The target is acyl-coenzyme A thioesterase THEM4, from Pseudomonadota.

Target sequence: MDAAFQDFYAEKFSHCHGCGKNNPAGHHLKSRWDGDDTIARFLPKPEYSGGVPDHVYGGLIASLLDCHGAASAAAFAHRAQNREMGSEGEPIRYVTASLKVDFRRPTPMGIELVIKGKLRSMDERKVWVDLTLSANGEVCASGEMLAVRYRQ

Starting binder: SDDFDFDNAEGPFATFKFTDANGKTRRFKGVLFKDKNGKTKLAARDEDTGEVYVFDNMFAMMFHFLDPNNVGSFEMEFSEPFLDAFFDDDFFS

Computed backbone of the complex, before any changes:
Amino acid sequence: MDAAFQDFYAEKFSHCHGCGKNNPAGHHLKSRWDGDDTIARFLPKPEYSGGVPDHVYGGLIASLLDCHGAASAAAFAHRAQNREMGSEGEPIRYVTASLKVDFRRPTPMGIELVIKGKLRSMDERKVWVDLTLSANGEVCASGEMLAVRYRQ
Amino acid sequence: SDDFDFDNAEGPFATFKFTDANGKTRRFKGVLFKDKNGKTKLAARDEDTGEVYVFDNMFAMMFHFLDPNNVGSFEMEFSEPFLDAFFDDDFFS
């Protein structure tokens, strides 16, 4: 089984709501490579139903896009330097500087969600990531993230 | 009653924008603070009305303002000082 990008976070980054492996309330999202793009799959728990019992609430959707986007930015930056996530050397860490989410249609509950990330562009400090969240092959939400390199 | 005095807050600040299906927007300025028990919370001020909301975390704010039945958009932007304070604070620990 291949490790997810989130498995390589340092302890202080492991407690966020979207991706923190050490946060008991966290979603524990698992992002991986899908060719040149990134992908995660997630089945929401019933308690994440919003105003309609059969729909996933927008806060969860935004947190999943945030988590996958930041993990993808780190992965893209490592690959651009011919490094794998978790490789020896100083980790390259990215944090969300901005996130825009468009809610195109309600996201159904009880269905595995597919979150995808695609590199739009990057420079030395910044990574722009395009994001989608889909159910049954239909895009329910899309996102645009600017991630910036974390400095000490 | 509000434990946080937003009028005297020095930052660092974040911004949040919620746009509904009709294109109407609500804009918020947010700041992290610690309550009397030392727990980190988020204060968000509606920049049009001046109303101040206090949330346990960003997740709670999103749940409050985002409705899964509404087509629309959400945007957040963090300044570098906000990001530095965020990761130097145990907000999520």
């Amino acid at each position: 089984m291949d490790a997810a990008f989130q498995d390589f976070y340092a302890e202080k980054f492991s407690h966020c709501h979207g991706c923190g492996k050490n946060n008991p309330a966290g979603h524990h999202l698992k992002s991986r490579w899908d060719g040149d793009d990134t992908i995660a799959r997630f089945l929401p728990k019933p308690e994440y139903s919003g105003g309609v019992p059969d729909h996933v609430y927008g806060g969860l959707i935004a947190s999943l896009l945030d988590c996958h986007g930041a993990a993808s930015a780190a992965a893209f930056a490592h690959r651009a330097q011919n490094r794998e996530m978790g490789s020896e050397g100083e980790p390259i860490r990215y944090v969300t500087a901005s996130l825009k989410v468009d809610f195109r249609r309600p996201t159904p509950m009880g269905i595995e969600l597919v979150i995808k990330g695609k590199l739009r562009s990057m420079d030395e400090r910044k990574v722009w990531v395009d994001l989608t969240l889909s159910a049954n092959g239909e895009v329910c939400a899309s996102g645009e993230m600017l991630a910036v390199r974390y400095r000490q | 009653s509000d434990d946080f005095d937003f009028d005297n807050a020095e930052g660092p600040f974040a911004t949040f924008k919620f746009t509904d299906a009709n294109g109407k927007t609500r804009r918020f300025k947010g700041v992290l603070f610690k309550d009397k028990n030392g727990k980190t919370k988020l204060a968000a001020r509606d920049e049009d009305t001046g109303e101040v909301y206090v949330f346990d975390n960003m997740f709670a704010m999103m749940f409050h303002f985002l409705d899964p039945n509404n087509v629309g958009s959400f945007e957040m932007e963090f300044s570098e000082p906000f990001l530095d304070a965020f990761f130097d604070d145990d907000f999520f620990s």

All structures and outcomes here are computed predictions, and none has been measured in an experiment.

## Design 1

Q: In the binder's loops, Pro68 rests against target Tyr57, and Phe87 against target Phe13, Val95 and Tyr150. What does P68E+F87L do?

A: By the model, binding is about as likely as before, so the starting binder remains the running best. Glu68 lies against target Gly50 and Gly51, while Leu87 keeps target Val95 and Tyr150 but loses Phe13. A smaller hydrophobic side chain seems sufficient there.

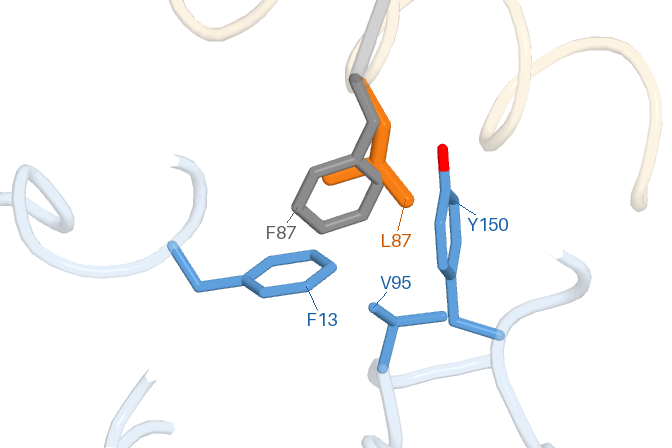
F87L beside target Phe13, Val95 and Tyr150, with the old side chain gray, the new one orange and the target's residues blue. Dashes in these pictures mark polar contacts in a single prediction; a bond that most other predictions lack is treated as absent in the text.

## Design 2

Q: Gly72 and Phe78, in the binder's fifth strand, form backbone hydrogen bonds with target Phe103 and Ala97, respectively. How does G72I+F78E fare?

A: This design is less likely to bind, by the model, and is dropped. Both backbone bonds survive, but the binder shifts. A charge beside nonpolar target Ala97 may be costly, though either edit could be responsible.

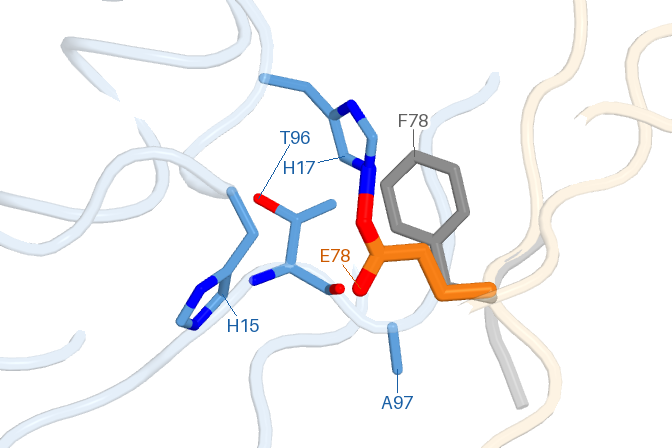
F78E with target His15, His17, Thr96 and Ala97.

## Design 3

Q: Phe63 in the binder's first helix contacts target Tyr57, and Leu83 in its second helix contacts target Val95. What follows from F63L+L83T?

A: The predicted chance of binding hardly moves, and neither edit is kept. Leu63 still meets target Tyr57 and hydrogen-bonds to it through its own backbone. Thr83 has no lasting partner, and binder Glu80 loses its salt bridge to target Arg125. New contacts with target Thr96 and Val148 may compensate.

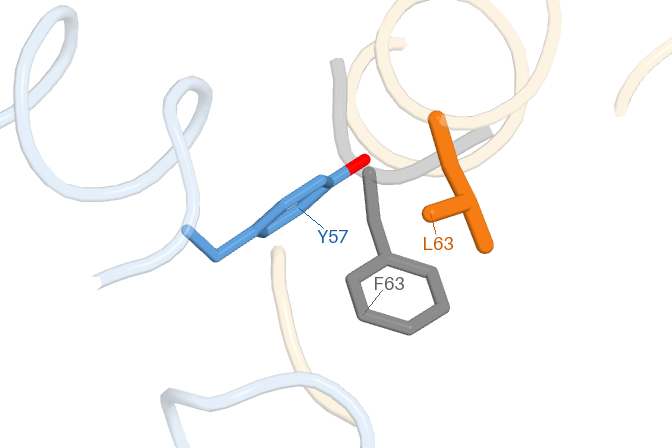
F63L beside target Tyr57.

## Design 4

Q: What about P68V+F78L, which replaces the proline against target Tyr57 and the phenylalanine paired with target Ala97?

A: The model finds it about equally likely to bind, and the running best stands. Val68 makes no consistent contact, while Leu78 retains the backbone bond. The proline's contact looks dispensable, and leucine appears to be a passable nonpolar substitute for the ring.

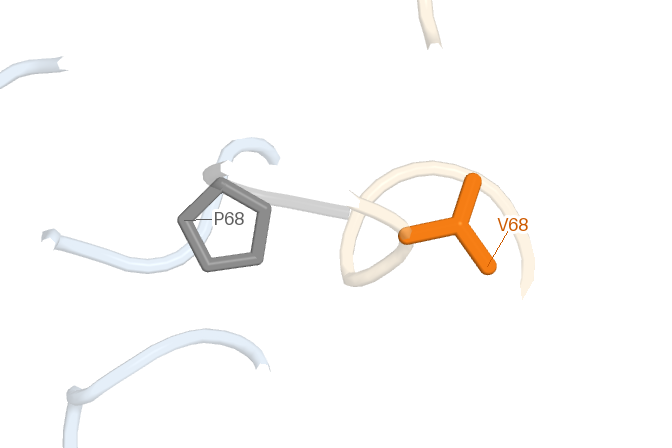
P68V, with the old binder laid onto the new pose and no target residue near enough to draw.

## Design 5

Q: Binder Leu66, in a loop, lies against target Gly58 and Phe103, and binder Phe78 pairs with target Ala97. Where does L66A+F78H lead?

A: Binding becomes less likely in the model, so both edits are discarded. Ala66 no longer reaches target Phe103, and binder Met76 loses its packing against target Leu99. His78 adds a hydrogen bond to the backbone of target Thr96, which perhaps cannot repay the lost hydrophobic contact.

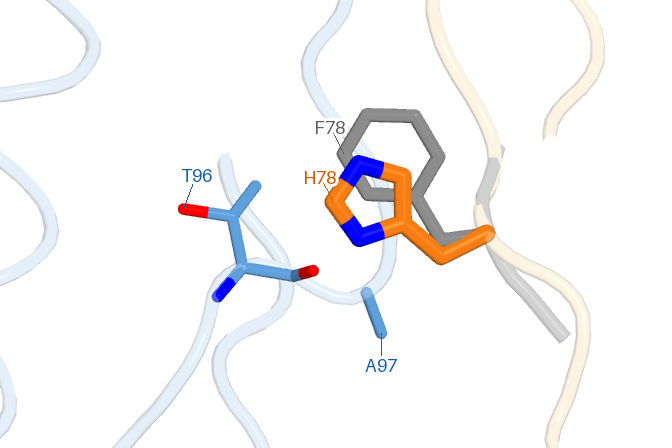
F78H with target Thr96 and Ala97.

## Design 6

Q: The binder's loop residue Val71 grazes target Phe103 and Arg104, while its Leu83 meets target Val95. What comes of enlarging both with V71I+L83F?

A: Predicted binding is about as likely as before, and the edits are set aside. Ile71 reaches target Arg105, but Phe83 only brushes the surface. The binder shifts and gives up contacts with target Arg125, Val95 and Tyr150, so gains and losses may cancel.

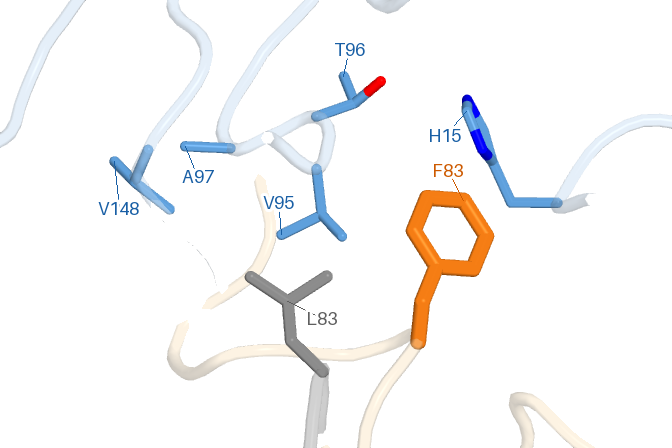
L83F among target His15, Val95, Thr96, Ala97 and Val148.

## Design 7

Q: Binder Met76, in the strand, meets target Leu99 through both backbone and side chain, and binder Phe87 covers target Phe13, Val95 and Tyr150. How does M76F+F87I compare?

A: It comes out level with the running best in modelled likelihood of binding and is not kept. Phe76 holds target Leu99 and adds His17, Thr96 and Ser98, while Ile87 loses target Phe13. There seems to be room for a ring at 76.

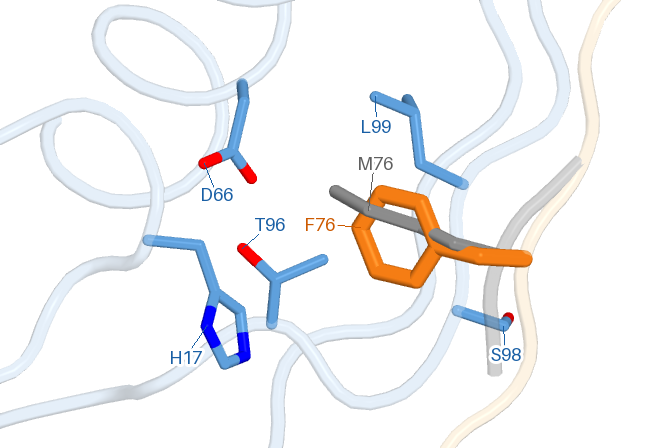
M76F with target His17, Asp66, Thr96, Ser98 and Leu99.

## Design 8

Q: Along the binder's strand, Phe74 pairs with target Val101, and Met76 with target Leu99. What happens with F74M+M76H?

A: The result is less likely to bind, by the model, and is rejected. The backbone pairing holds, with Met74 against target Val101 and Phe103 and His76 against target Ser98 and Leu99. Binder Leu66 loses target Gly58. Polar histidine may suit this greasy spot poorly, although its effect is not isolated.

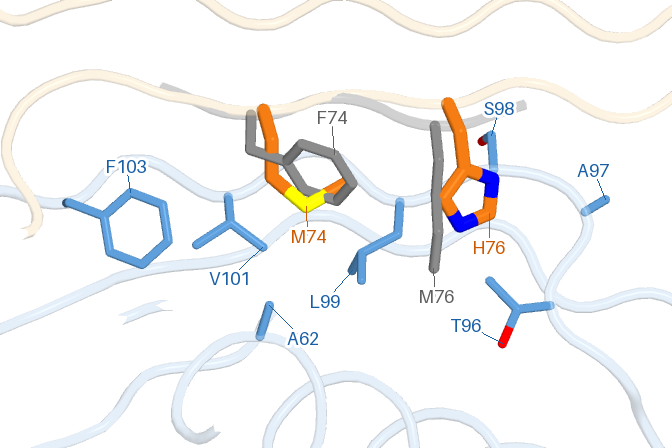
F74M+M76H near target Ser98, Leu99, Val101 and Phe103.

## Design 9

Q: Binder Glu75, in the strand, lies along target Lys100, and binder Leu83 touches target Val95. What do the charge changes of E75R+L83E bring?

A: The model sees little change in the chance of binding, so the starting binder stays. Arg75 still contacts target Lys100, suggesting that opposite charges are not essential there. Glu83 only skims target Lys12 and Val95, and the shifted binder trades contacts at target Arg125, Val95 and Tyr150 for others at Thr96 and Ala97.

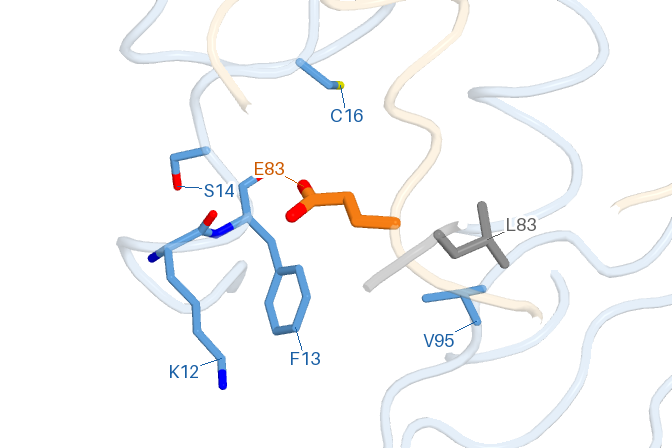
L83E near target Lys12, Phe13 and Val95, with the old binder laid onto the new pose.

## Design 10

Q: Binder Phe63 leans on target Tyr57, and binder Gly72 pairs with target Phe103. What is the effect of F63M+G72L?

A: This design is roughly as likely to bind, by the model, and is not carried forward. Met63 spreads across target Tyr48, Tyr57 and Gly59, and Leu72 keeps the backbone bond. Nearby binder residues gain contacts too, so the contacts alone do not explain the tie.

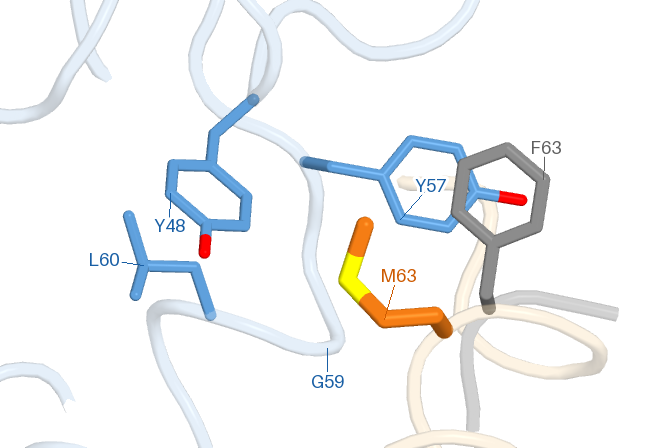
F63M with target Tyr48, Tyr57, Gly59 and Leu60.

## Design 11

Q: In the loop before the binder's fifth strand, Asn69 lightly touches target Val52 and His55, and Asn70 grazes target Phe103. How does N69M+N70P turn out?

A: It is more likely to bind, by the model, and becomes the running best. Met69 settles against target Phe103 and Pro70 against target Pro106. The pose shifts, bringing binder Leu66 onto target Gly59 and binder Asp67 onto target Tyr57. Nonpolar contact and a stiffer loop may both help, but the edits cannot be credited separately.

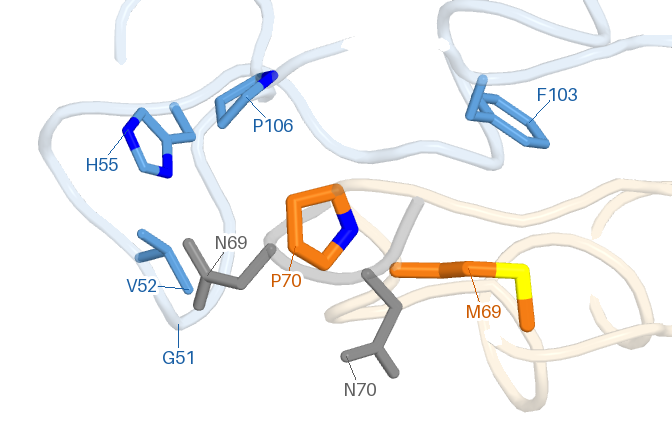
N69M+N70P with target Gly51, Val52, His55, Phe103 and Pro106.

## Design 12

Q: Binder Phe63 now contacts target Tyr57, Gly59 and Leu60, and binder Gly72 still pairs with target Phe103. What does F63L+G72Y do here?

A: By the model, binding is far less likely, and the edits are dropped. Leu63 loses target Leu60, while Tyr72 keeps the backbone bond without adding contacts. That hardly explains so large a fall. Since Leu63 is tolerated in design 3, the bulky tyrosine or the remodelled loop may make the difference.

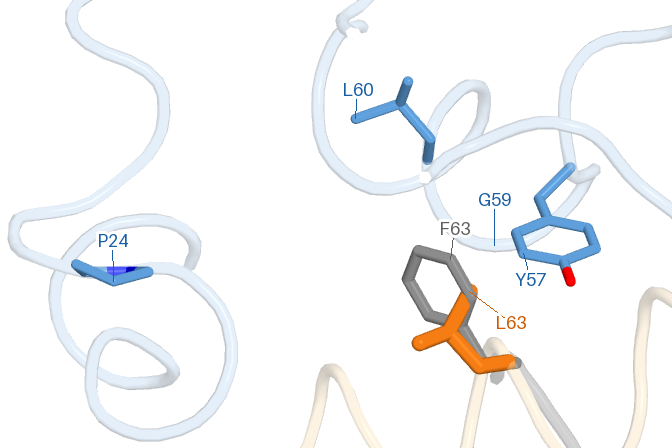
F63L with target Pro24, Tyr57, Gly59 and Leu60.

## Design 13

Q: G72T+F78M changes the strand residues bonded to target Phe103 and Ala97. Which way does it go?

A: The model makes this design less likely to bind, leaving the running best in place. Both backbone bonds persist in a shifted pose. As in design 2, a beta-branched residue replaces the flexible glycine while the ring at 78 disappears, and either change might disturb how the strand sits.

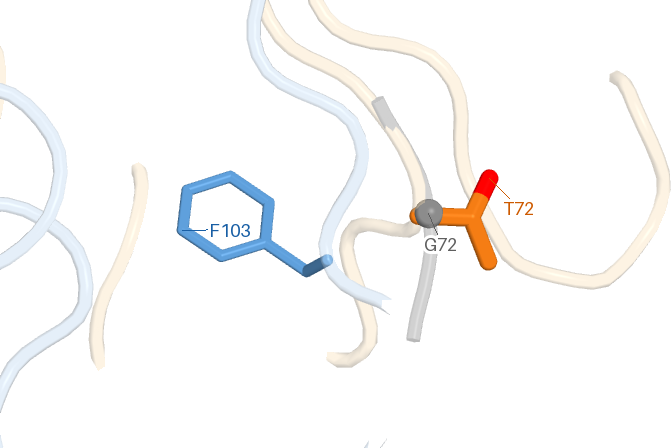
G72T beside target Phe103.

## Design 14

Q: The binder's loop residue Asp67 rests on target Tyr57, and its Phe78 pairs with target Ala97. What should we expect from D67L+F78Y?

A: Predicted binding is less likely, so neither edit stays. Leu67 keeps target Tyr57, Tyr78 presses against target Thr96 and Ala97, and binder Leu83 loses target Val95. The added hydroxyl may be awkward to accommodate, or the loop may need its polar aspartate.

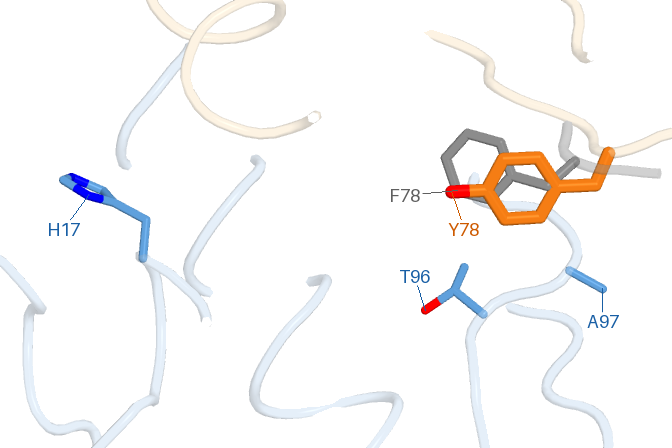
F78Y with target His17, Thr96 and Ala97.

## Design 15

Q: Glu80, in the binder's second helix, forms a salt bridge with target Arg125, and binder Phe87 meets target Phe13, Val95 and Tyr150. How does E80L+F87V fare?

A: The modelled chance of binding is essentially unchanged, as is the running best. Leu80 exchanges the salt bridge for contact with target Val148, and Val87 retains only target Tyr150. Neither the bridge nor the ring seems essential.

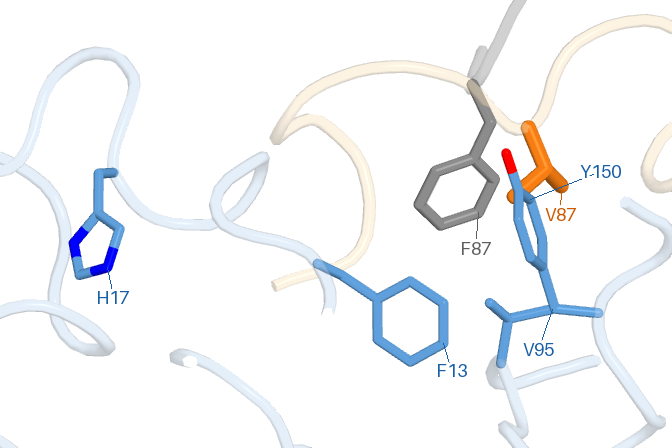
F87V with target Phe13, His17, Val95 and Tyr150.

## Design 16

Q: With binder Glu75 against target Lys100 and binder Phe78 paired with target Ala97, what results from E75R+F78M?

A: This pair leaves the design less likely to bind, by the model, and is discarded. Arg75 only brushes target Leu99 and Lys100. Met78 lies against target Ala97, but the binder shifts and loses packing at target Leu99 and Val95. Designs 9 and 13 point suspicion toward Met78, whose flexible chain may brace the strand poorly.

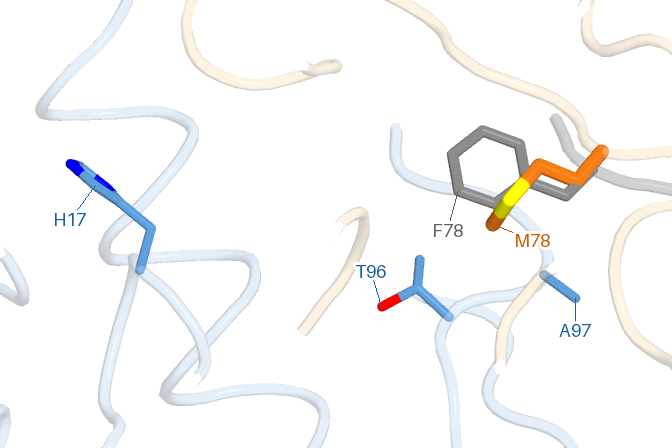
F78M with target His17, Thr96 and Ala97.

## Design 17

Q: Phe59, in the binder's first helix, sits against target Ser63, and binder Phe87 against target Phe13, Val95 and Tyr150. What about F59H+F87M?

A: Binding is more likely, by the model, and both edits join the running best. His59 keeps target Ser63 and hydrogen-bonds to target Asp66. Met87 holds target Val95 and Tyr150, and binder Asp88 gains a hydrogen bond to that tyrosine. Giving the target's carboxylate a polar partner is a plausible reason, though neither edit is tested alone.

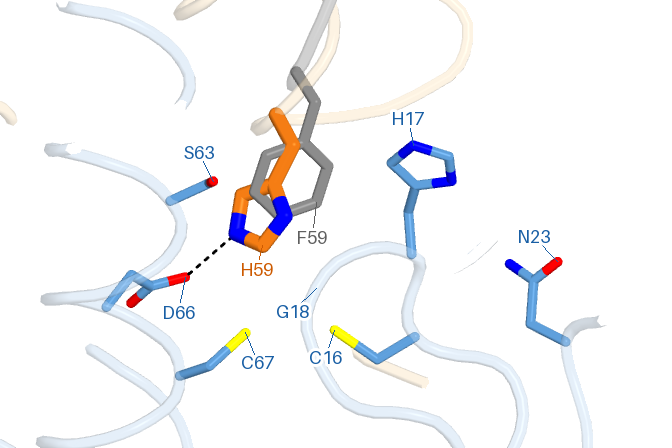
F59H near target Cys16, His17, Ser63, Asp66 and Cys67.

## Design 18

Q: In the binder's loop, Pro68 now has no stable partner, and Val71 skims target Phe103 through Pro106. What does P68N+V71L change?

A: The design is about as likely to bind in the model, so the edits are not adopted. Asn68 grazes target Gly51, and Leu71 lies along target Arg104 and Arg105. Contact with these flexible, charged residues may be worth little.

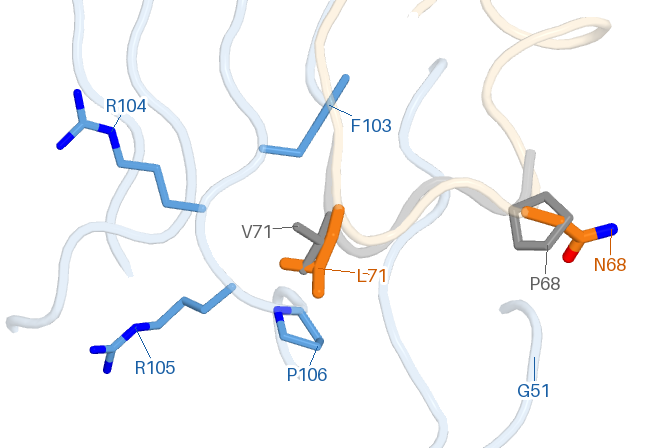
P68N+V71L with target Gly51, Phe103, Arg104, Arg105 and Pro106.

## What the target wants

The overall best is design 17, which carries F59H+N69M+N70P+F87M. The model is confident in its interface and finds it more likely to bind than the starting binder.

Final binder: SDDFDFDNAEGPFATFKFTDANGKTRRFKGVLFKDKNGKTKLAARDEDTGEVYVFDNMHAMMFHFLDPMPVGSFEMEFSEPFLDAFMDDDFFS

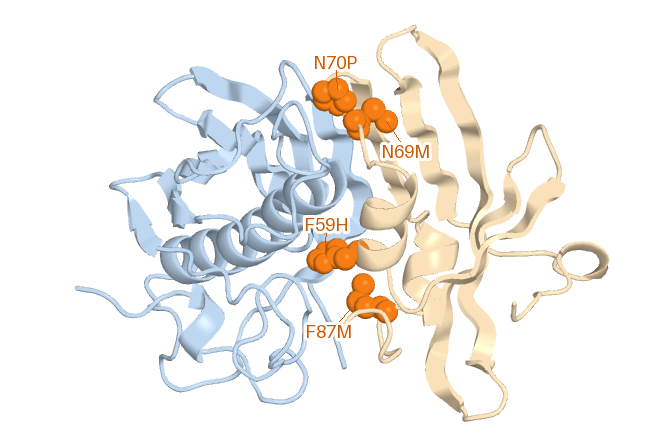
The whole final complex, with the target pale blue, the binder pale orange and the side chains that differ from the start as orange spheres.

The predictions favor a binder strand whose positions 72, 74, 76 and 78 pair with the backbone of target Phe103, Val101, Leu99 and Ala97. Those bonds persist even in poorer designs, so side chains appear to matter too. The safest choices are glycine at 72, phenylalanine at 74, methionine or phenylalanine at 76, and phenylalanine at 78, with leucine tolerated at 72 and 78.

Around the strand, the predictions favor nonpolar binder residues at 66, 69 and 70 against target Phe103 and Pro106, a hydrogen-bonding histidine at 59 facing target Asp66, and a hydrophobic residue at 87 beside target Val95 and Tyr150. In the final model, binder Phe63 covers target Tyr48, Gly59 and Leu60, while binder Asp67 hydrogen-bonds to the backbone of target Gly58 and Gly59. Binder positions 68, 71, 80 and 83 look forgiving.

Because every edit comes paired with another, the warnings are tentative. The predictions argue against tyrosine or beta-branched residues at binder position 72, Met74 together with His76, polar residues or methionine at 78, a shortened side chain at 66, and leucine at 67.